The chemical problem at this site on an acyl-CoA transferase from Brevundimonas was one of mixed surfaces. Greasy side chains lay among threonines, acidic groups and glycine-bearing loops, so a binder had to cover hydrophobic patches while leaving polar atoms with partners.

The target sequence: MARHGEMVVQAVVAMAVAALPASKPERGAPWPERVGSGGKVIVQDGEPGEPEECFSPHAFTYRHTIPIEVFAPEGAVDRFAALDAMLTALSETHTQDISLGGLCMWSEIDAPSPDDIASASAGPVRAAILTLTAEYTTTRRLG

The starting design, a 90-residue minibinder: MSKKEEARRLLEELEKAVEKGDDKEAKRLTNELLLLAREDEDIKVPIIPAELSREEALEIFKQRKKGVKKPRGFFVDFGKGKAWPFVAIN

Co-folded model of the target and the binder:
């Protein structure tokens, strides 16, 4: 069985898959050289940070920040609308399960930091980095 | 309807769903309560993993949310994990 923090990151990947299956979300992948017609989503492990420790019962509460990197399709007619459609899909999917399947007390996606990136073979690719914050409790410090 | 009145109604529905063993409905109702809690600080819905006992989970809730009126705890299988959603409405 995976550690609790690992299960949380896996649940974020699963949420991205449910929202944007054509983007074929990946865990920890490098920045893509090319972005296909479904766009691309990359979920990074992020930072669990230092937990808040409870001694009775012995438990640890993390506020884990998890970057979600979103890339609109390369060569999209309207790259701004394409990115916005992807962000909307993620938002709509996330709000249906903000506990990430009961793994978290709550989770929240902060406002994006959108930007254009250069493409090797097409015009600019519109991208954004979202930060998902998940608060969860584990029974072990390494959770 | 106020957010607190809506939360109390959802809490009653959650109790019924848990009594019937309807985890899908319990998950849906818990999520609706969580969404309300984002908008009203008087609504608390901590979800604590079932690896902790009910009493242990309640103790964590009390330490994190002091001064809340009698929280109501439930056992729910959310699919990815089994947990104790506790609901308190001040």
């Amino acid at each position: 069985m995976a550690r609790h923090g690992e299960m949380v990151v896996q649940a974020v990947v699963a949420m991205a898959v449910a929202a944007l299956p054509a983007s074929k979300p990946e865990r920890g992948a490098p920045w893509p050289e090319r972005v296909g017609s479904g766009g691309k989503v990359i979920v990074q492990d992020g930072e669990p940070g230092e937990p808040e420790e409870c001694f009775s019962p012995h438990a640890f509460t993390y506020r884990h920040t998890i970057p979600i990197e979103v890339f609109a399709p390369e060569g999209a007619v309207d790259r701004f609308a394409a990115l916005d459609a992807m962000l909307t899909a993620l938002s709509e999917t996330h709000t249906q399960d903000i506990s990430l399947g009961g793994l978290c007390m709550w989770s929240e996606i902060d406002a994006p930091s959108p930007d254009d990136i250069a493409s090797a073979s097409a015009g600019p690719v519109r991208a954004a980095i979202l930060t998902l914050t998940a608060e969860y409790t584990t029974t072990r410090r390494l959770g | 309807m106020s957010k607190k009145e809506e939360a109390r109604r959802l809490l009653e529905e959650l109790e019924k769903a848990v009594e019937k063993g309807d985890d899908k409905e319990a998950k849906r109702l818990t999520n609706e309560l969580l969404l309300l809690a984002r908008e009203d600080e008087d609504i608390k819905v901590p979800i604590i993993p079932a690896e902790l006992s009910r009493e242990e989970a309640l103790e964590i809730f009390k330490q994190r949310k002091k001064g809340v009126k009698k929280p109501r705890g439930f056992f729910v299988d959310f699919g990815k994990g089994k947990a104790w959603p506790f609901v308190a409405i001040n």

All structures and outcomes here were computed, by predicting each complex and assessing its interface, and none was measured.

## Mutant 1: Q63R

The Q63R mutation seemed to hurt predicted binding. In the binder's third helix, Q63 had hydrogen-bonded to the backbone of target S56. Arginine kept that bond and added packing against target C54 and S56, but binder K80 and G81 lost their hold on target G101. That distant loss may have outweighed the local gain, and the starting design stayed.

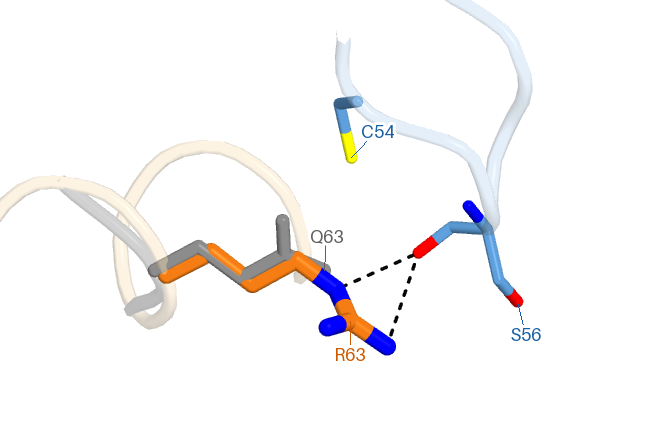
Q63R beside target C54 and S56, with the old side chain gray, the new one orange and target residues blue. These views use one predicted model apiece and draw its polar contacts as dashes; some don't hold up in repeat predictions, and the text doesn't count them.

## Mutant 2: I47V+L52F

What I47V+L52F produced was tighter predicted binding. In the binder's first strand, I47 had touched target G102; the smaller valine also reached S99 and M105, making a backbone hydrogen bond with the latter. In the following loop, L52 had rested on target P57 and T139, whereas phenylalanine spread over A59, T137, T138 and T139. A flat ring plausibly suited those small side chains, though either mutation could have driven the gain. Both were carried forward.

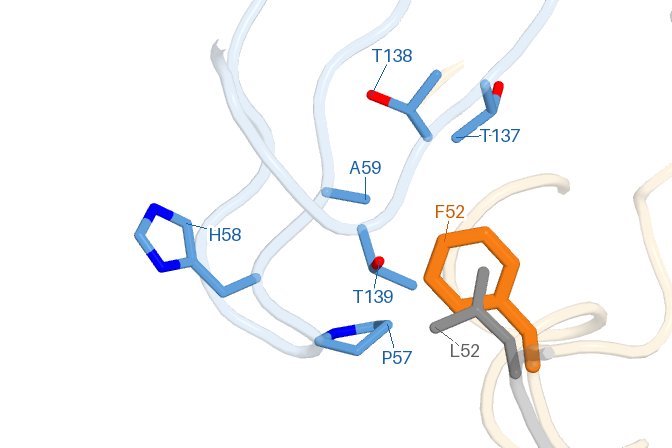
L52F with target P57, H58, A59 and T137 to T139.

## Mutant 3: V45I+I60L

The V45I+I60L mutant's modelled engagement with the target likely remained steady. Binder position 45, in the first strand, only grazed target M105 with either side chain. In the third helix, leucine kept I60's contacts with target P57 and A59 and added C54, while binder V47 lost its contacts. These conservative swaps may simply have traded packing between places, and neither was kept.

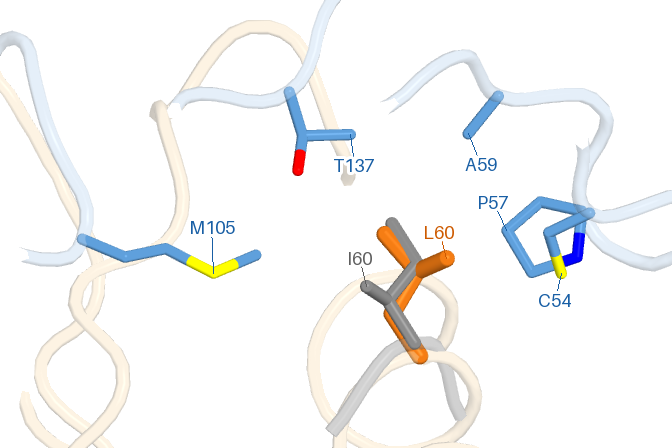
I60L with target C54, P57, A59, M105 and T137.

## Mutant 4: L34V+F52Y

In predicted binding, L34V+F52Y fell far below the best design so far. Valine in the binder's second helix kept L34's contact with target I98 and added W106. Tyrosine at 52 hydrogen-bonded to the backbone of target H58 and T138, but left A59 and T137, and binder P49 slipped off target H4. Satisfying the hydroxyl may have pulled the ring from its seat, although L34V could share the blame.

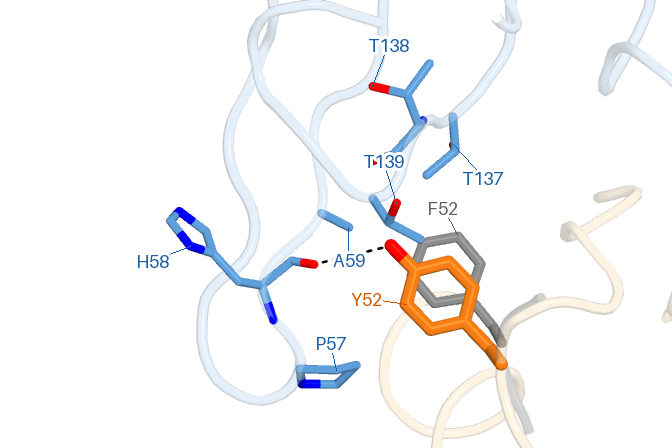
F52Y with target P57, H58, A59 and T137 to T139.

## Mutant 5: A37S+P46L

Per the model, A37S+P46L probably boosted affinity. Binder position 37, in the second helix, made no consistent target contact before or after. In the first strand, leucine replaced proline against target M105, and a flexible hydrophobic side chain might fit methionine better. Binder R38 also reached target E108, while V47 lost its M105 contacts. Neither mutation was tested alone, and the pair became the best design so far.

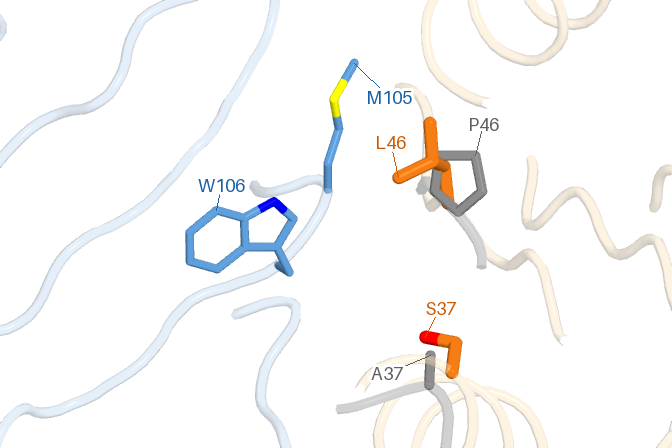
P46L and A37S with target M105 and W106.

## Mutant 6: Q63R

On this newer background, Q63R seemed to do nothing to predicted binding. Arginine again preserved glutamine's hydrogen bond to the target S56 backbone and touched C54. This time no contacts were lost elsewhere, suggesting that its earlier cost depended on the surrounding design. Glutamine stayed.

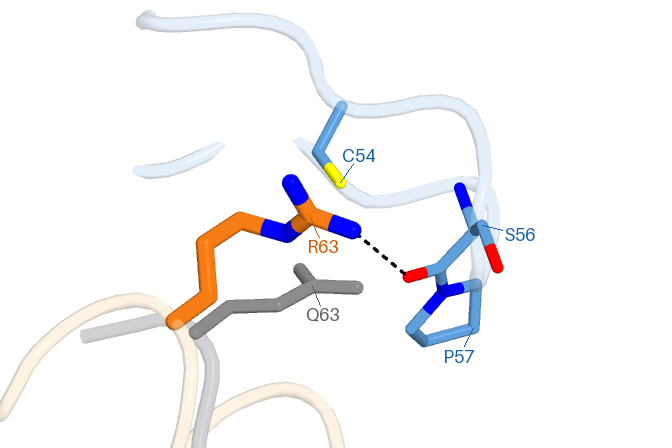
Q63R with target C54, S56 and P57.

## Mutant 7: P49Q+E51H

What P49Q+E51H produced was far weaker predicted binding, with no reliable placement on the target. Binder P49, in the first strand, had packed against target H4 and T137, and E51 in the next loop had hydrogen-bonded to T139. Losing proline's rigidity, glutamate's bonding or both could have been responsible, but the new contacts could not be read.

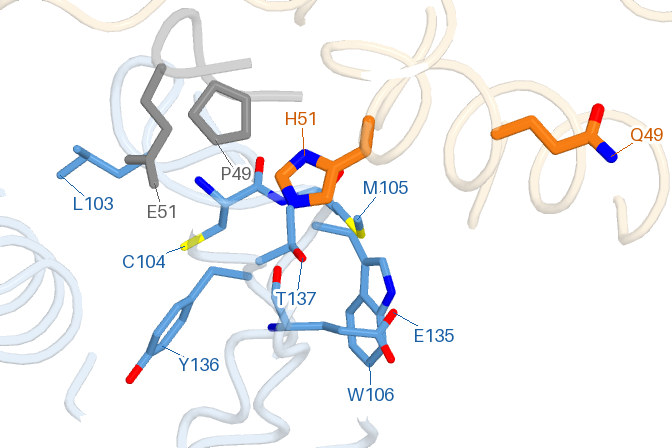
P49Q+E51H laid onto the earlier design's pose, with target L103 to W106 and E135 to T137.

## Mutant 8: R38I

The R38I mutant's computed engagement likely held level. In the binder's second helix, R38 had leaned on target E108, whereas the shorter isoleucine merely brushed I98. Binder K80 and G81 formed backbone hydrogen bonds with target G101, perhaps compensating. Arginine was retained.

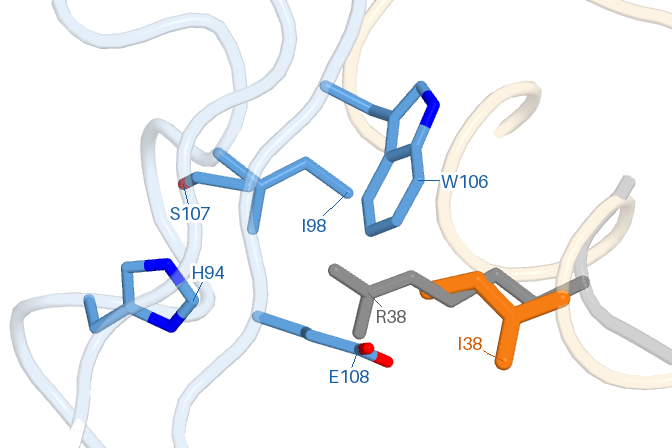
R38I with target H94, I98, W106, S107 and E108.

## Mutant 9: L34F

Predicted binding for L34F paralleled the best design so far. The larger ring in the binder's second helix kept leucine's contact with target I98 and reached W106. Backbone bonds to target M105 and G101 appeared elsewhere, but binder R38 left target E108. The patch apparently had room for more bulk without rewarding it, so leucine stayed.

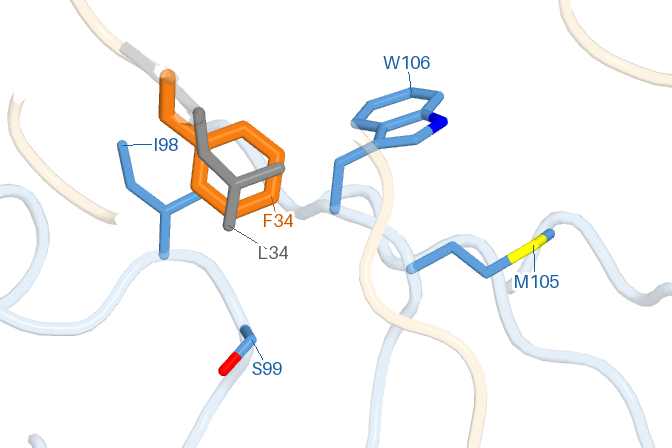
L34F with target I98, S99, M105 and W106.

## Mutant 10: A83S

According to the model, A83S probably raised affinity. In the binder's third strand, alanine had scarcely reached target G102, while serine hydrogen-bonded to its backbone. Glycine leaves its backbone accessible, which likely made a small hydroxyl a good partner. Binder L34 also gained target S99, though R38 lost its packing on E108. This single mutation was carried forward.

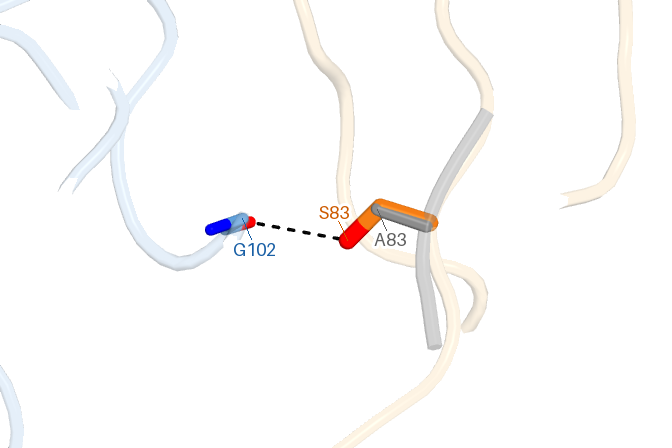
A83S beside target G102.

## Mutant 11: L46M+V47P

The L46M+V47P change seemed to hurt predicted binding. In the binder's first strand, methionine still lay against target M105, as leucine had. Proline at 47 also settled on M105, abandoning valine's contacts with target S99 and G102. Proline constrains a strand and lacks a backbone NH, making it the likelier culprit, though the two were not separated.

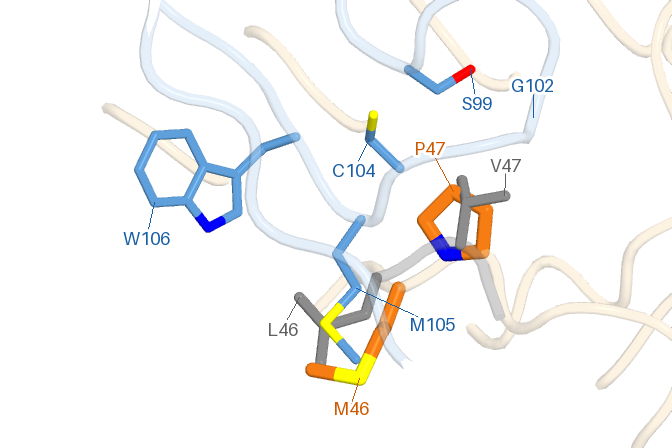
L46M+V47P with target S99, G102 and C104 to W106.

## Mutant 12: K27R+E59M

What K27R+E59M produced was essentially unaltered predicted binding. In the binder's second helix, K27 had formed a salt bridge with target D97; arginine, despite the same charge, found no lasting partner. In the third helix, methionine packed against target S56 and P57, which E59 had only skimmed. Gain and loss may have cancelled, and neither mutation was adopted.

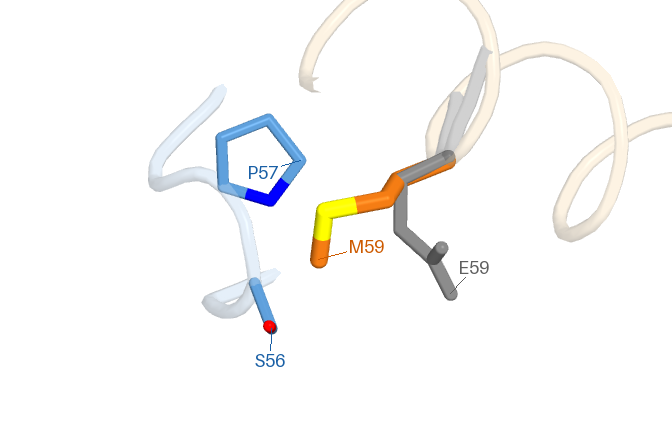
E59M with target S56 and P57.

## Mutant 13: E51D+K70D

The E51D+K70D mutant's modelled engagement likely stayed the same. The shorter aspartate in the binder's loop gave up E51's hydrogen bond and packing with target T139. Binder position 70, in another loop, had no regular target contact with either charge. The E51 bond therefore looked dispensable, but the pair offered no gain and was dropped.

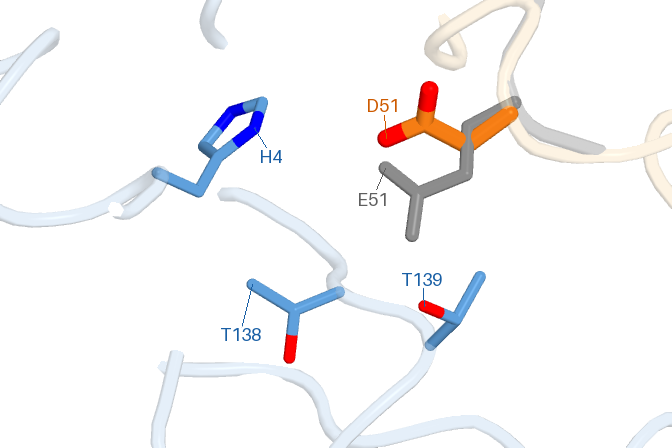
E51D with target H4, T138 and T139.

## Mutant 14: R38A+E56G

In computed binding, R38A+E56G underperformed the best design so far. In that design, binder R38 packed on target W106 and formed a salt bridge with E108, and alanine did neither. Glycine in the binder's third helix lost most of E56's contact with target P57 and may have loosened the helix. Since R38I had been tolerated earlier, arginine's loss was not clearly the cause.

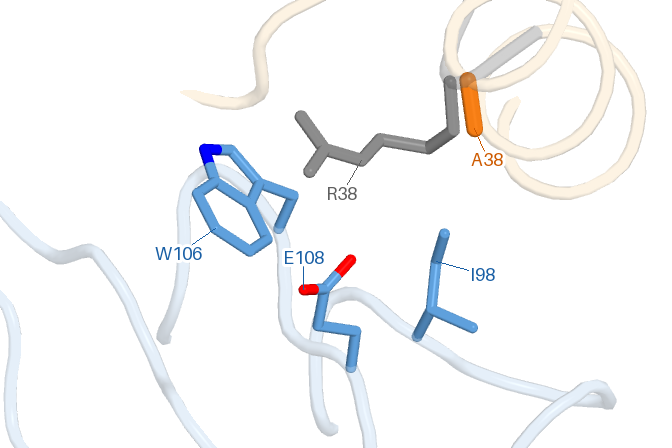
R38A with target I98, W106 and E108.

## Mutant 15: N31V+F52D

Per the model, N31V+F52D probably lowered affinity sharply, and no trustworthy bound arrangement emerged. In the binder's second helix, N31 had hydrogen-bonded to the backbone of target T95, Q96 and I98, which valine's side chain cannot do. Aspartate replaced the F52 ring with a small charged group, poorly suited to covering target A59 and the nearby threonines. Either loss might have sufficed.

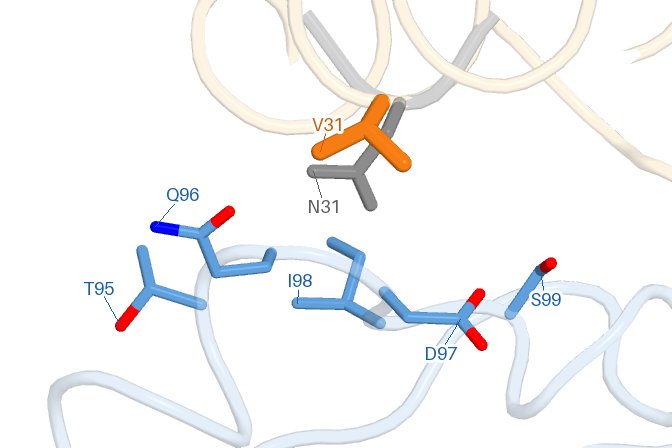
N31V laid onto the earlier design's pose, with target T95 to S99.

## Mutant 16: N31P+F52W

The N31P+F52W change seemed to hurt predicted binding badly. Tryptophan kept all of binder F52's partners and added target P57. Proline at 31 touched target D97 but lost asparagine's hydrogen bonds, and binder K27's salt bridge to D97 disappeared. Proline also disrupts helices, so suspicion fell mainly on N31P, without clearing tryptophan.

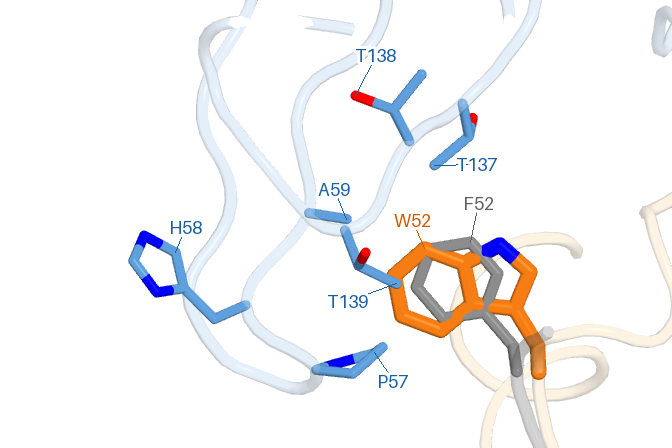
F52W with target P57, H58, A59 and T137 to T139.

## Mutant 17: Q63Y

What Q63Y produced was about the same predicted binding. Tyrosine in the binder's third helix exchanged glutamine's bond to the target S56 backbone for one to target E52, and packed on C54. The position apparently accepted different long hydrogen-bonding side chains, and glutamine remained.

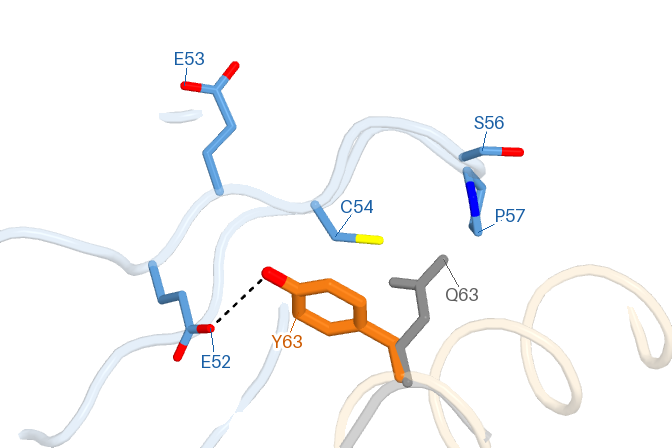
Q63Y with target E52, E53, C54, S56 and P57.

## Mutant 18: R38L+L46E

The R38L+L46E mutant's modelled engagement likely faded steeply. Leucine at binder position 38 lost arginine's salt bridge to target E108 and its packing on W106. Glutamate at 46 still touched target M105, but brought a negative charge close to target E135. Given the earlier tolerance of R38I, that repulsion was the more plausible cause, though it was not isolated.

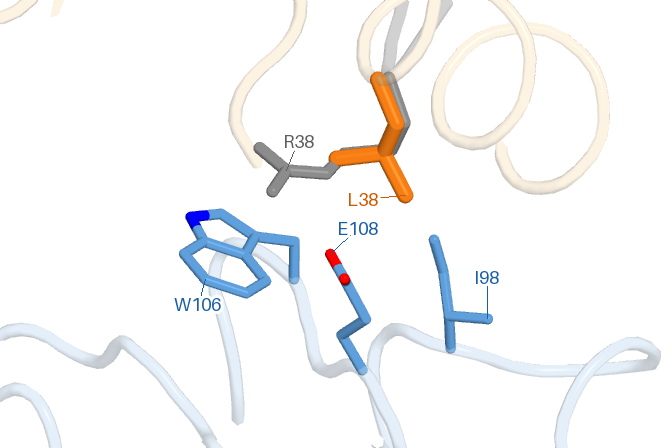
R38L with target I98, W106 and E108.

## Mutant 19: P49L

Predicted binding for P49L fell far short of the best design so far, and the model could not place it with confidence. Binder P49 had packed against target H4. Leucine is hydrophobic too, so proline's compact shape or its restraint on the first strand probably mattered. This also suggested that P49Q could explain the earlier P49Q+E51H result.

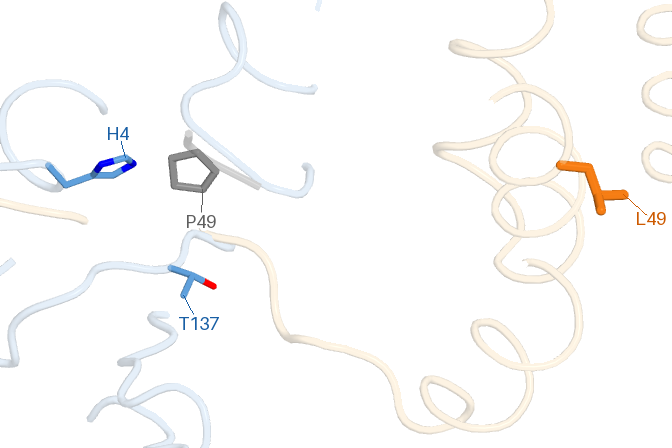
P49L laid onto the earlier design's pose, with target H4 and T137.

## The resulting design

The overall best was mutant 10, carrying A37S+P46L+I47V+L52F+A83S. It was predicted to bind far better than the starting design, with a confidently modelled interface.

Its sequence: MSKKEEARRLLEELEKAVEKGDDKEAKRLTNELLLLSREDEDIKVLVIPAEFSREEALEIFKQRKKGVKKPRGFFVDFGKGKSWPFVAIN

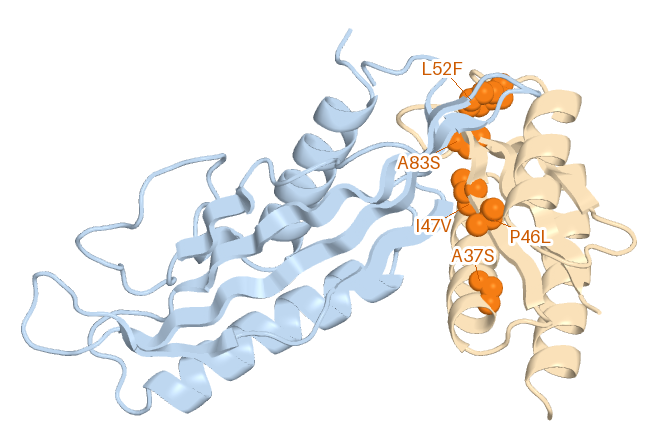
The whole final complex, with the target pale blue, the binder pale orange and side chains that differ from the start as orange spheres.

## What this target wants

The predictions favored hydrophobic packing from the binder's first strand and the following loop: leucine at 46 on target M105, valine at 47 by S99 and G102, proline at 49 against H4, and phenylalanine at 52 over A59 and T137 to T139. Binder L34 and L35 covered target I98.

They also favored small polar side chains facing the target's backbone, namely serine at binder 83 for G102 and asparagine at 31 for T95, Q96 and I98. Only S83 and P49 among these positions were supported by single mutations. Salt bridges joined binder K27 to target D97, R38 to E108, and R64 to E52 and E135, though the first two looked negotiable and R64 was never varied. Binder positions 51 and 63 allowed some latitude.

The clearest thing to avoid, in these predictions, was replacing binder P49. Paired mutations also cautioned against removing N31, putting an acid at 46 near target E135, placing proline at 47, and adding a hydroxyl or charge at 52. Extra contacts alone often brought no predicted gain, so each was best weighed against what the rest of the interface gave up.